The surface we are looking at belongs to a bacterial DUF2314 domain-containing protein, possibly one domain of a longer chain. It runs from a helix and loop near the amino terminus, across exposed strands, to a patch of aromatic residues and prolines, with charged side chains scattered throughout.

The target sequence: MLSSAVARNDAFPDTFKIPSKERRSSLERGEAVQLLFDIETREAGKLIDRGIDRMWVIVIAVLPRGYQGVLDSDPGTAENLKLFRGDLIEFGPDHICKVDQPPEEFLKKEYGEYFQ

The starting design, an 87-residue minibinder: NATKKAIKELKKLFKKIQELFETSINEVLDKAHDKLVVATKKAIKNGAPVKKLESFIKTAKAILKEAKKTAKKPYSPYDEYKKKAAQ

The two are predicted to dock like this:
């Protein structure tokens, strides 16, 4: 489940910074964002840890009210989430805590099915 | 001077803690870090004695030590790409 980056920035403005609303609302295909995933780690069905994983997602489509991207990370253990690298994630500007621009060669090599 | 040195050390420690939380956030330690950053900014503004800043350094080091124990580093092709490019 995605957490709100805006809500976290409001709670911890000195230590958790996010891009401007304009920047988060004006992303294009090929940009990368970090999203906040609420991750539970279980061992033999027992909850042993819980935290927030900041994982990269590559924007592949701009939607009317948000974005669709491809997950560039595994969360660390298969038992803590049903998320896998390559999964499609829909998200909004309020979920974005960081923005970056991967080079074209990285996009073509790693995500060539989406970038020519 | 001792005050400037303590401030520089605190900024260095806060940066290291912040970098650990850029991949995985421990909620308890994140809150402790935020409170210490806020307290440090207030202390500097108010001209706090070096001894107070040194106690904040001790606390920051404790937070950093515990954060390193619980740090997770999920595999990310993009993070690996950036890591290689920086070398």
């Amino acid at each position: 489940m995605l957490s709100s980056a805006v809500a976290r920035n409001d709670a911890f403005p000195d230590t958790f910074k996010i891009p401007s609303k304009e920047r988060r609302s004006s992303l294009e295909r090929g940009e990368a964002v970090q999203l906040l995933f609420d991750i539970e780690t279980r061992e033999a069905g027992k909850l042993i840890d819980r935290g927030i994983d900041r994982m990269w997602v590559i924007v592949i489509a701009v939607l009317p009210r948000g974005y669709q991207g491809v997950l560039d990370s595994d969360p660390g253990t298969a038992e803590n989430l049903k998320l896998f690298r390559g999964d499609l994630i829909e998200f909004g500007p309020d979920h974005i805590c960081k923005v970056d621009q991967p080079p074209e060669e990285f996009l073509k090599k790693e995500y060539g099915e989406y970038f020519q | 001077n001792a005050t400037k040195k303590a401030i520089k050390e605190l900024k260095k420690l806060f940066k290291k803690i912040q970098e650990l939380f850029e991949t995985s956030i421990n909620e308890v330690l994140d809150k402790a870090h935020d409170k210490l950053v806020v307290a440090t900014k207030k202390a500097i503004k108010n001209g706090a004695p070096v001894k107070k800043l040194e106690s904040f350094i001790k606390t920051a080091k404790a937070i950093l030590k515990e954060a390193k124990k619980t740090a997770k580093k999920p595999y990310s092709p993009y993070d690996e790409y950036k890591k290689k490019a920086a070398q």

All structures and outcomes here were computed, so every effect on binding is a prediction that no experiment has tested.

The binder's second helix lay along target Arg8, Phe12, Asp14 and Thr15. The end of its first helix and the next loop paired with the target strand at Ile52 and Arg54. A later loop and the fourth helix covered target Asp72, Trp56, Asp100 and Phe106. Each mutant was made from, and compared with, the best design so far, which I call the template.

## Position 11

The mutant p.Lys11Glu scored about level with the template, which stayed in place. This first-helix position made no lasting contact with the target as either lysine or glutamate, which probably explains why reversing its charge mattered so little.

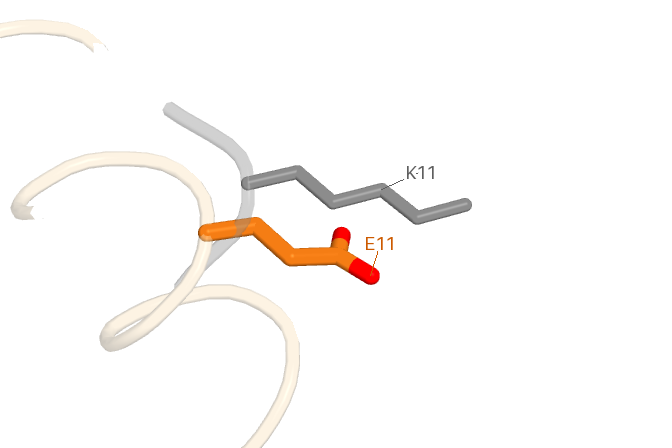
The p.Lys11Glu site, with the old side chain gray and the new one orange; target residues, blue in these close-ups, are too distant to appear. Throughout, dashed lines are the polar contacts of just the one model drawn; only those that persist from model to model count as bonds in the text.

## Position 31

With p.Lys31Arg, the design scored much the same, and the substitution was not kept. In the second helix, Lys31 had rested against target Phe12. Arginine preserved the charge but only grazed that ring, and binder Ile25 lost its packing against target Arg8. Neither contact seemed decisive.

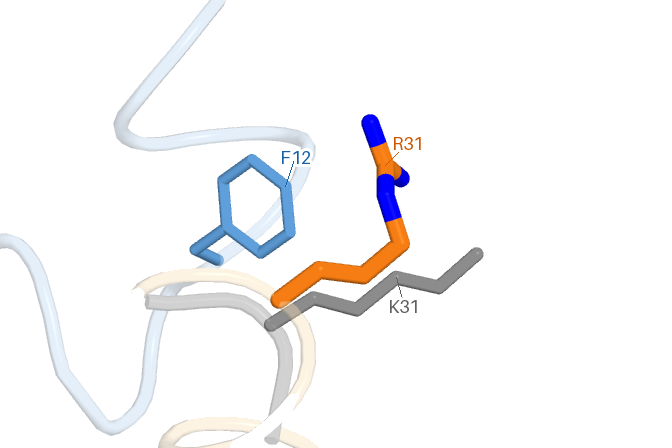
The p.Lys31Arg substitution beside target Phe12.

## Positions 25 and 81

The double mutant p.Ile25Phe/p.Tyr81Arg scored far below the template. Loop residue Ile25 had nestled against target Arg8, Ile52 and Arg54, with a backbone hydrogen bond to Ile52. Tyr81, in the fourth helix, had covered target Pro103 and Phe106 and hydrogen-bonded to Glu105. The mutant could not be placed reliably on the target. A crowding ring at 25 or a missing ring at 81 could each have been responsible.

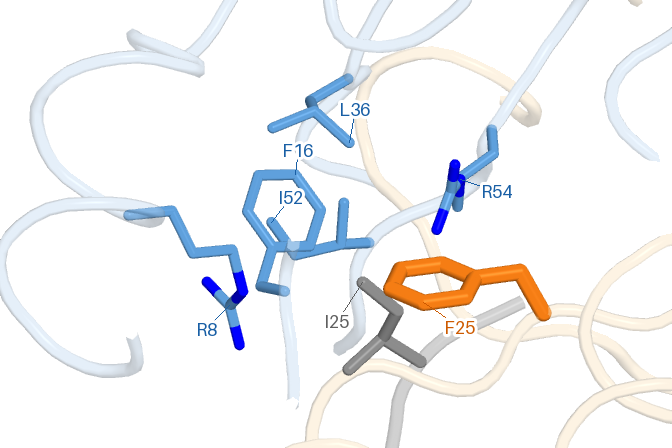
The p.Ile25Phe substitution laid onto the earlier design's pose, among target Arg8, Phe16, Ile52 and Arg54.

## Position 27

Next came p.Glu27Met, which scored below the template. Glu27, in the second helix, had formed a salt bridge with target Arg8. Methionine leaned on target Ile52 instead, and that nonpolar contact apparently did not repay the loss of the charge pair.

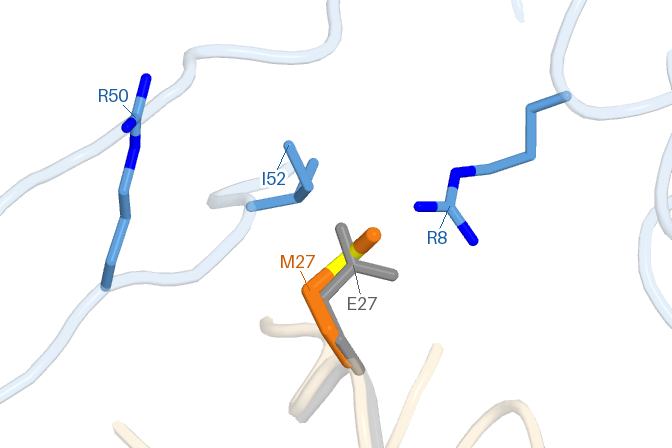
The p.Glu27Met substitution near target Arg8, Arg50 and Ile52.

## Position 34

The substitution p.Asp34His scored above the template and was carried forward. Further along the second helix, Asp34 had touched target Phe12 and Thr15 and hydrogen-bonded to the threonine, but it also sat close to the like charge of target Asp14. Histidine packed against all three, and binder Glu27 picked up contact with target Ile52. Replacing a repulsion with ring packing plausibly helped.

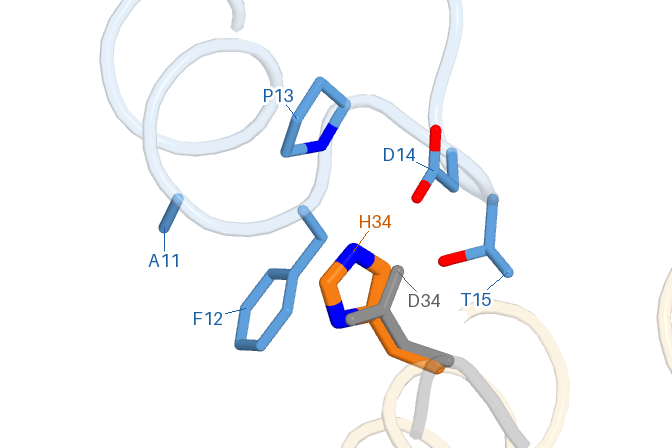
The p.Asp34His substitution next to target Phe12, Asp14 and Thr15.

## Position 76

Made on that new template, p.Ser76Leu scored above it and took its place. Ser76, in the loop before the fourth helix, had hydrogen-bonded to the side chain and backbone of target Asp72. Leucine gave up those bonds to lie against target Met55, a natural hydrophobic partner.

The neighbours adjusted too. Binder Pro74 reached target Asp53, the backbone of binder Tyr75 bonded to target Ser73, and binder Tyr78 bonded to the backbone of target Gln101, while binder Pro77 left target Phe106 and Glu110. The gain may have come from both the nonpolar contact and this reseating.

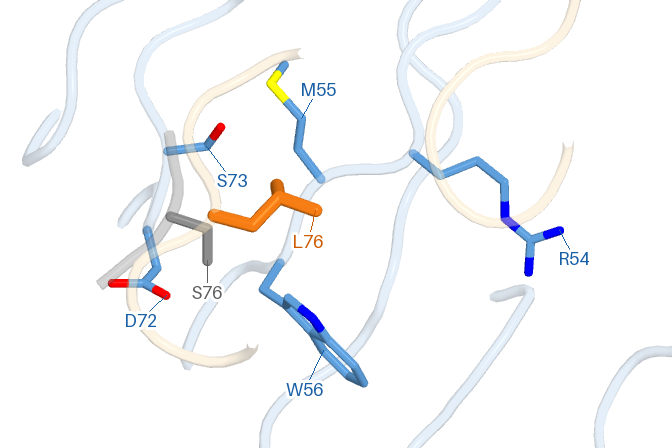
The p.Ser76Leu substitution with target Met55, Trp56, Asp72 and Ser73.

## Positions 77 and 79

Together, p.Pro77Ile/p.Asp79Asn scored below the template. At the start of the fourth helix, isoleucine retained proline's contacts with target Asp72 and Arg85, adding a backbone hydrogen bond to Asp72 and packing against Phe106. Asn79 bonded to target Trp56 as the aspartate had, and binder Leu76 now touched that tryptophan too. These contacts do not explain the drop. Losing proline's rigidity or aspartate's charge might, but the two were not separated.

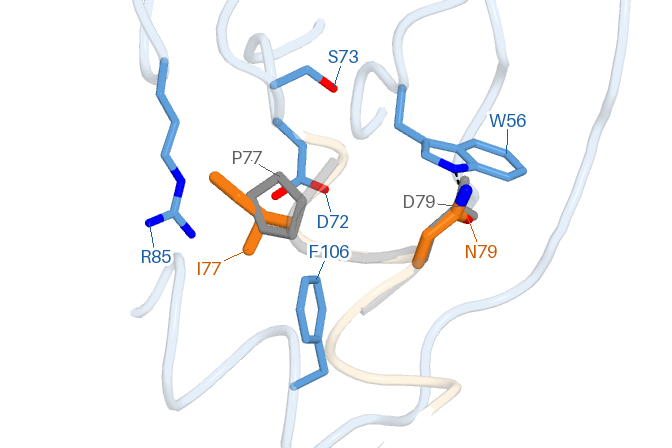
The p.Pro77Ile/p.Asp79Asn pair facing target Trp56, Asp72, Arg85 and Phe106.

## Positions 22 and 25

The mutant p.Glu22Arg/p.Ile25Leu scored far below the template. No dependable binding arrangement emerged for it. Glu22, at the end of the first helix, had only brushed target Gln34 and Arg54, while Ile25 had anchored the loop beside target Ile52. Arginine could have been repelled by Arg54, or leucine's different branching could have fitted poorly; neither can be singled out.

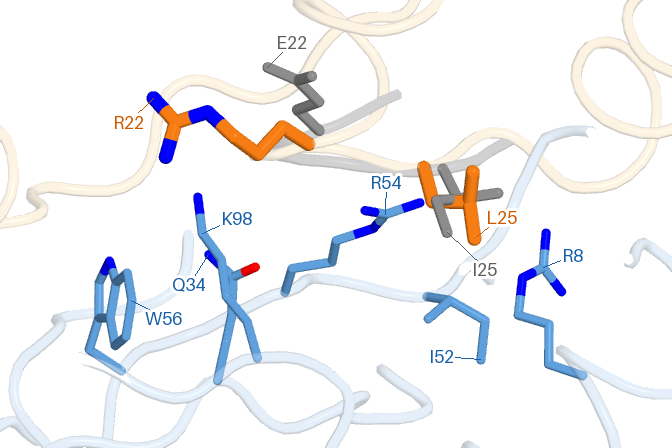
The p.Glu22Arg/p.Ile25Leu pair near target Arg8, Gln34, Ile52, Arg54 and Lys98.

## Position 75

On its own, p.Tyr75Lys scored below the template. Loop residue Tyr75 had used its backbone to hydrogen-bond with target Ser73 and Asp74. Lysine made only glancing contact with Asp74, forming no salt bridge, and binder Pro74 came away from target Asp53. The tyrosine ring may have helped shape the loop.

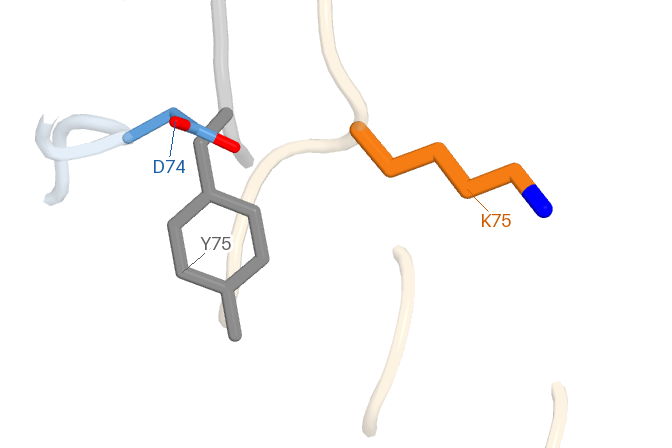
The p.Tyr75Lys substitution beside target Asp74.

## Positions 21 and 74

For p.Phe21Gln/p.Pro74Met, the design scored far below the template. Phe21, in the first helix, had just skimmed target Arg54, and glutamine made no persistent contact. Loop residue Pro74 had lain against target Asp53, Met55 and Pro75; methionine kept only Asp53 of these and reached Thr77. New contacts nearby, including a salt bridge from binder Lys72 to target Asp53, did not compensate. A looser loop or a weakened binder core could have been the cause.

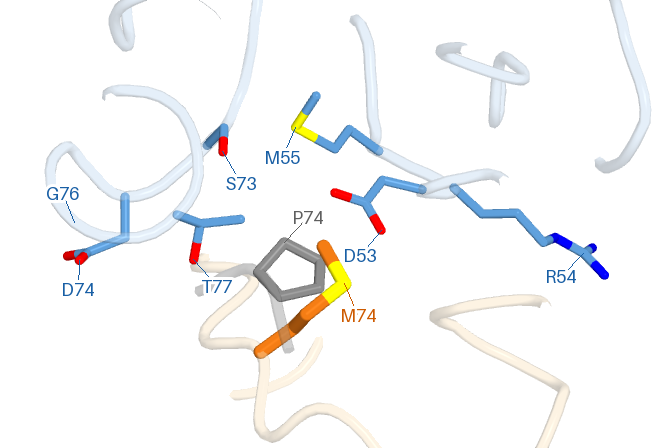
The p.Pro74Met substitution near target Asp53, Met55 and Thr77.

## Position 78

The mutant p.Tyr78Trp scored far below the template. From the fourth helix, Tyr78 had fitted among target Trp56, Asp100, Pro102 and Phe106, hydrogen-bonding to Asp100, to the Gln101 backbone and, through its own backbone, to Asp72. Tryptophan also reached target Ala32 and Pro103, but of those bonds it kept only the one to Asp100.

Despite some gains elsewhere, binder Pro74, Tyr75 and Leu76 lost their respective holds on target Asp53, Ser73 and Met55. The larger ring seems to have displaced the adjoining loop.

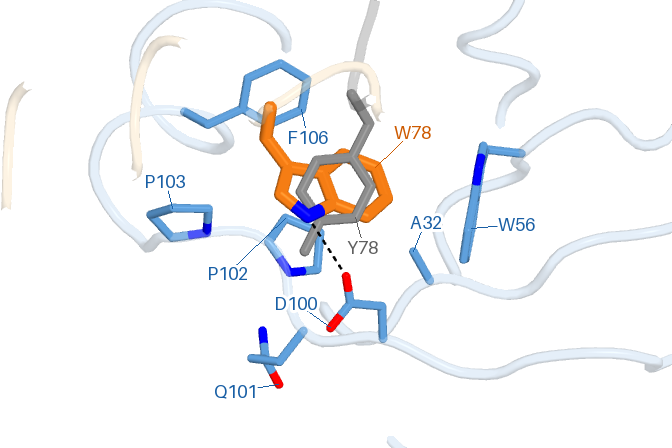
The p.Tyr78Trp substitution among target Trp56, Asp100, Gln101, Pro102 and Phe106.

## Position 75 again

Here p.Tyr75His scored far below the template. Histidine preserved the backbone bond to target Ser73 but lost the one to Asp74. Lysine had lost that bond too, suggesting that it mattered and depended on tyrosine. The contacts leave unexplained why histidine cost more.

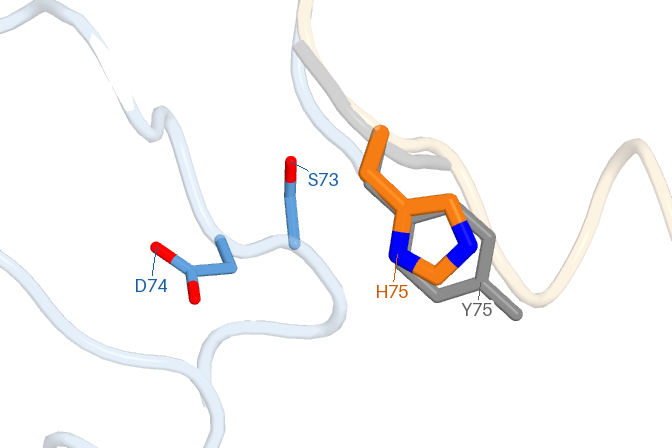
The p.Tyr75His substitution beside target Ser73 and Asp74.

## Position 76 again

With p.Leu76Glu, the mutant scored far below the template. Glutamate bonded to the backbone of target Trp56 and touched Ser73, but abandoned Met55. Binder Pro77 regained target Phe106, while binder Pro74, His34 and Val38 lost contact with target Asp53, Thr15 and Asp14, respectively. Taken with the serine result, this suggested that the site preferred nonpolar packing to hydrogen bonding.

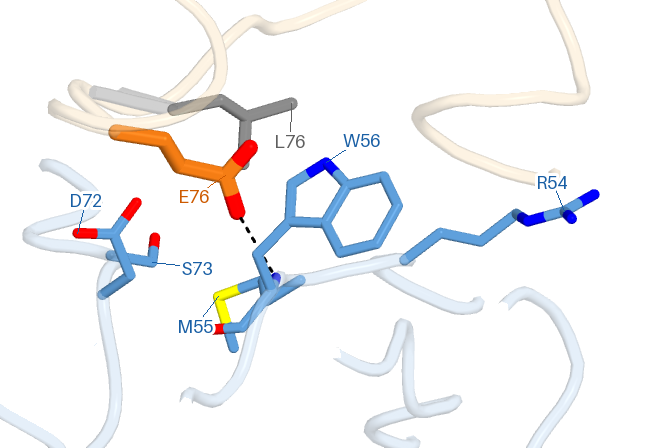
The p.Leu76Glu substitution with target Met55, Trp56, Asp72 and Ser73.

## Position 37

The substitution p.Val37Ala scored far below the template. Val37, in the second helix, had pressed against target Thr15, which alanine could hardly reach. Binder His34 also lost its packing on target Asp14 and Thr15, and binder Val38 its packing on Asp14. Valine's two methyl groups apparently helped seat this whole stretch of helix.

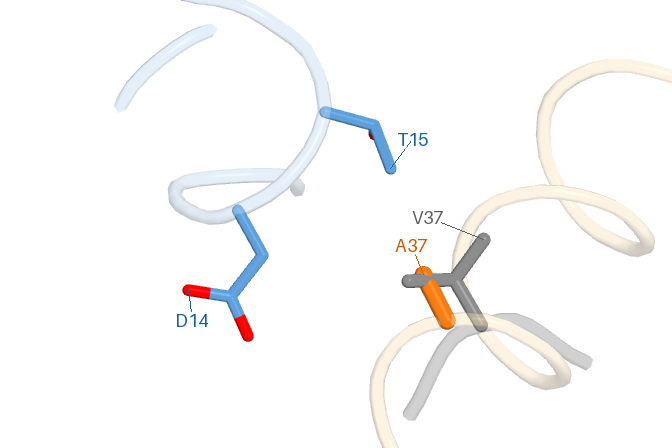
The p.Val37Ala substitution opposite target Asp14 and Thr15.

## Positions 30 and 34

The double mutant p.Asp30Tyr/p.His34Asp scored above the template and replaced it. In the second helix, Asp30 had formed a salt bridge with target Arg8. Tyrosine instead spread over target Phe12, Thr15 and Phe16, hydrogen-bonding to the Thr15 side chain and the backbones of Thr15 and Phe16.

Position 34 returned to aspartate, giving up histidine's contacts with target Asp14 and recovering the hydrogen bond to Thr15, this time without the close approach of like charges. Binder Ser24 lost its bond to target Asp53, and binder Ile25 its packing on target Ile52. Tyrosine's mix of ring and hydroxyl suited this loop, but the gain can be credited only to the pair.

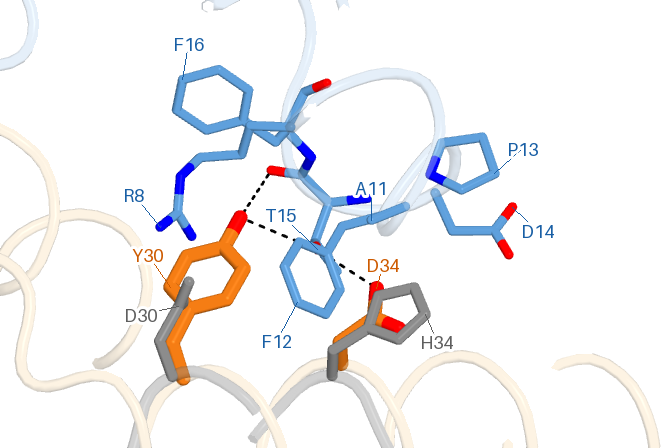
The p.Asp30Tyr/p.His34Asp pair along target Arg8, Phe12, Asp14, Thr15 and Phe16.

## Position 25 again

The single mutant p.Ile25Tyr scored far below the template. Ile25 had still packed against target Arg8 and Arg54 and paired its backbone with Ile52; with tyrosine, no trustworthy placement was found. This time the loss belonged to position 25 alone. Together with the two earlier double mutants, it suggested a site particular about isoleucine's shape.

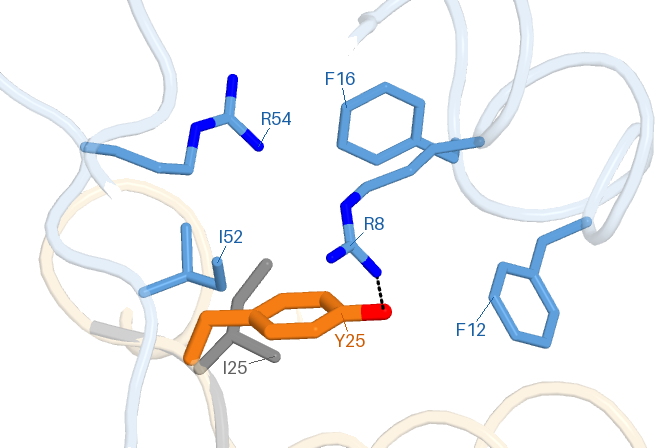
The p.Ile25Tyr substitution among target Arg8, Phe12, Phe16, Ile52 and Arg54.

The best design overall was therefore the one made by p.Asp30Tyr/p.His34Asp. It scored far above the start, with a confidently predicted interface, and differed from it only by p.Asp30Tyr/p.Ser76Leu.

Its sequence: NATKKAIKELKKLFKKIQELFETSINEVLYKAHDKLVVATKKAIKNGAPVKKLESFIKTAKAILKEAKKTAKKPYLPYDEYKKKAAQ

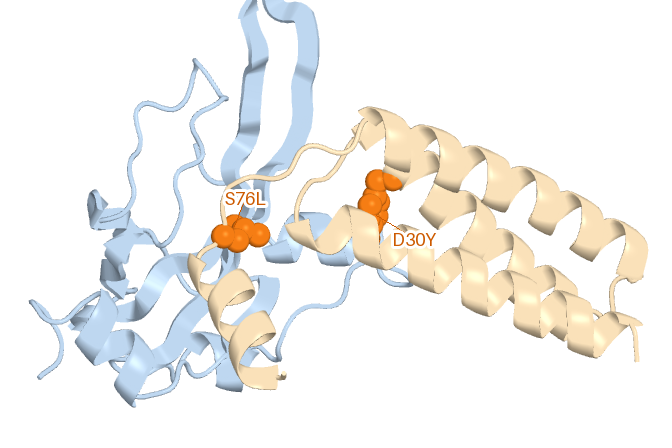
The final complex, with the target pale blue, the binder pale orange and the side chains that differ from the start as orange spheres.

So what did this target want? Along its Phe12 to Phe16 loop, the predictions favored binder Tyr30 paired with Asp34, and enough nonpolar bulk at Val37 to reach target Thr15. Histidine was preferred at 34 while position 30 was still aspartate. Near target Arg8 and the adjoining strand, they favored an acid at binder position 27 and isoleucine at 25.

On the other side of the interface, they favored hydrophobic Leu76 against target Met55, Tyr75 in the loop, and Tyr78 both packing and hydrogen-bonding between target Trp56 and Asp100. Binder Phe21, Glu22, Pro74, Pro77, Asp79 and Tyr81 were changed only in pairs, so the case for keeping each was weaker.

The predictions argued against a bulky ring at 25, a larger ring at 78, an acid at 76, lysine or histidine at 75, and a smaller side chain at 37. Throughout, added contacts were no guarantee of stronger predicted binding, particularly when neighbouring residues lost theirs.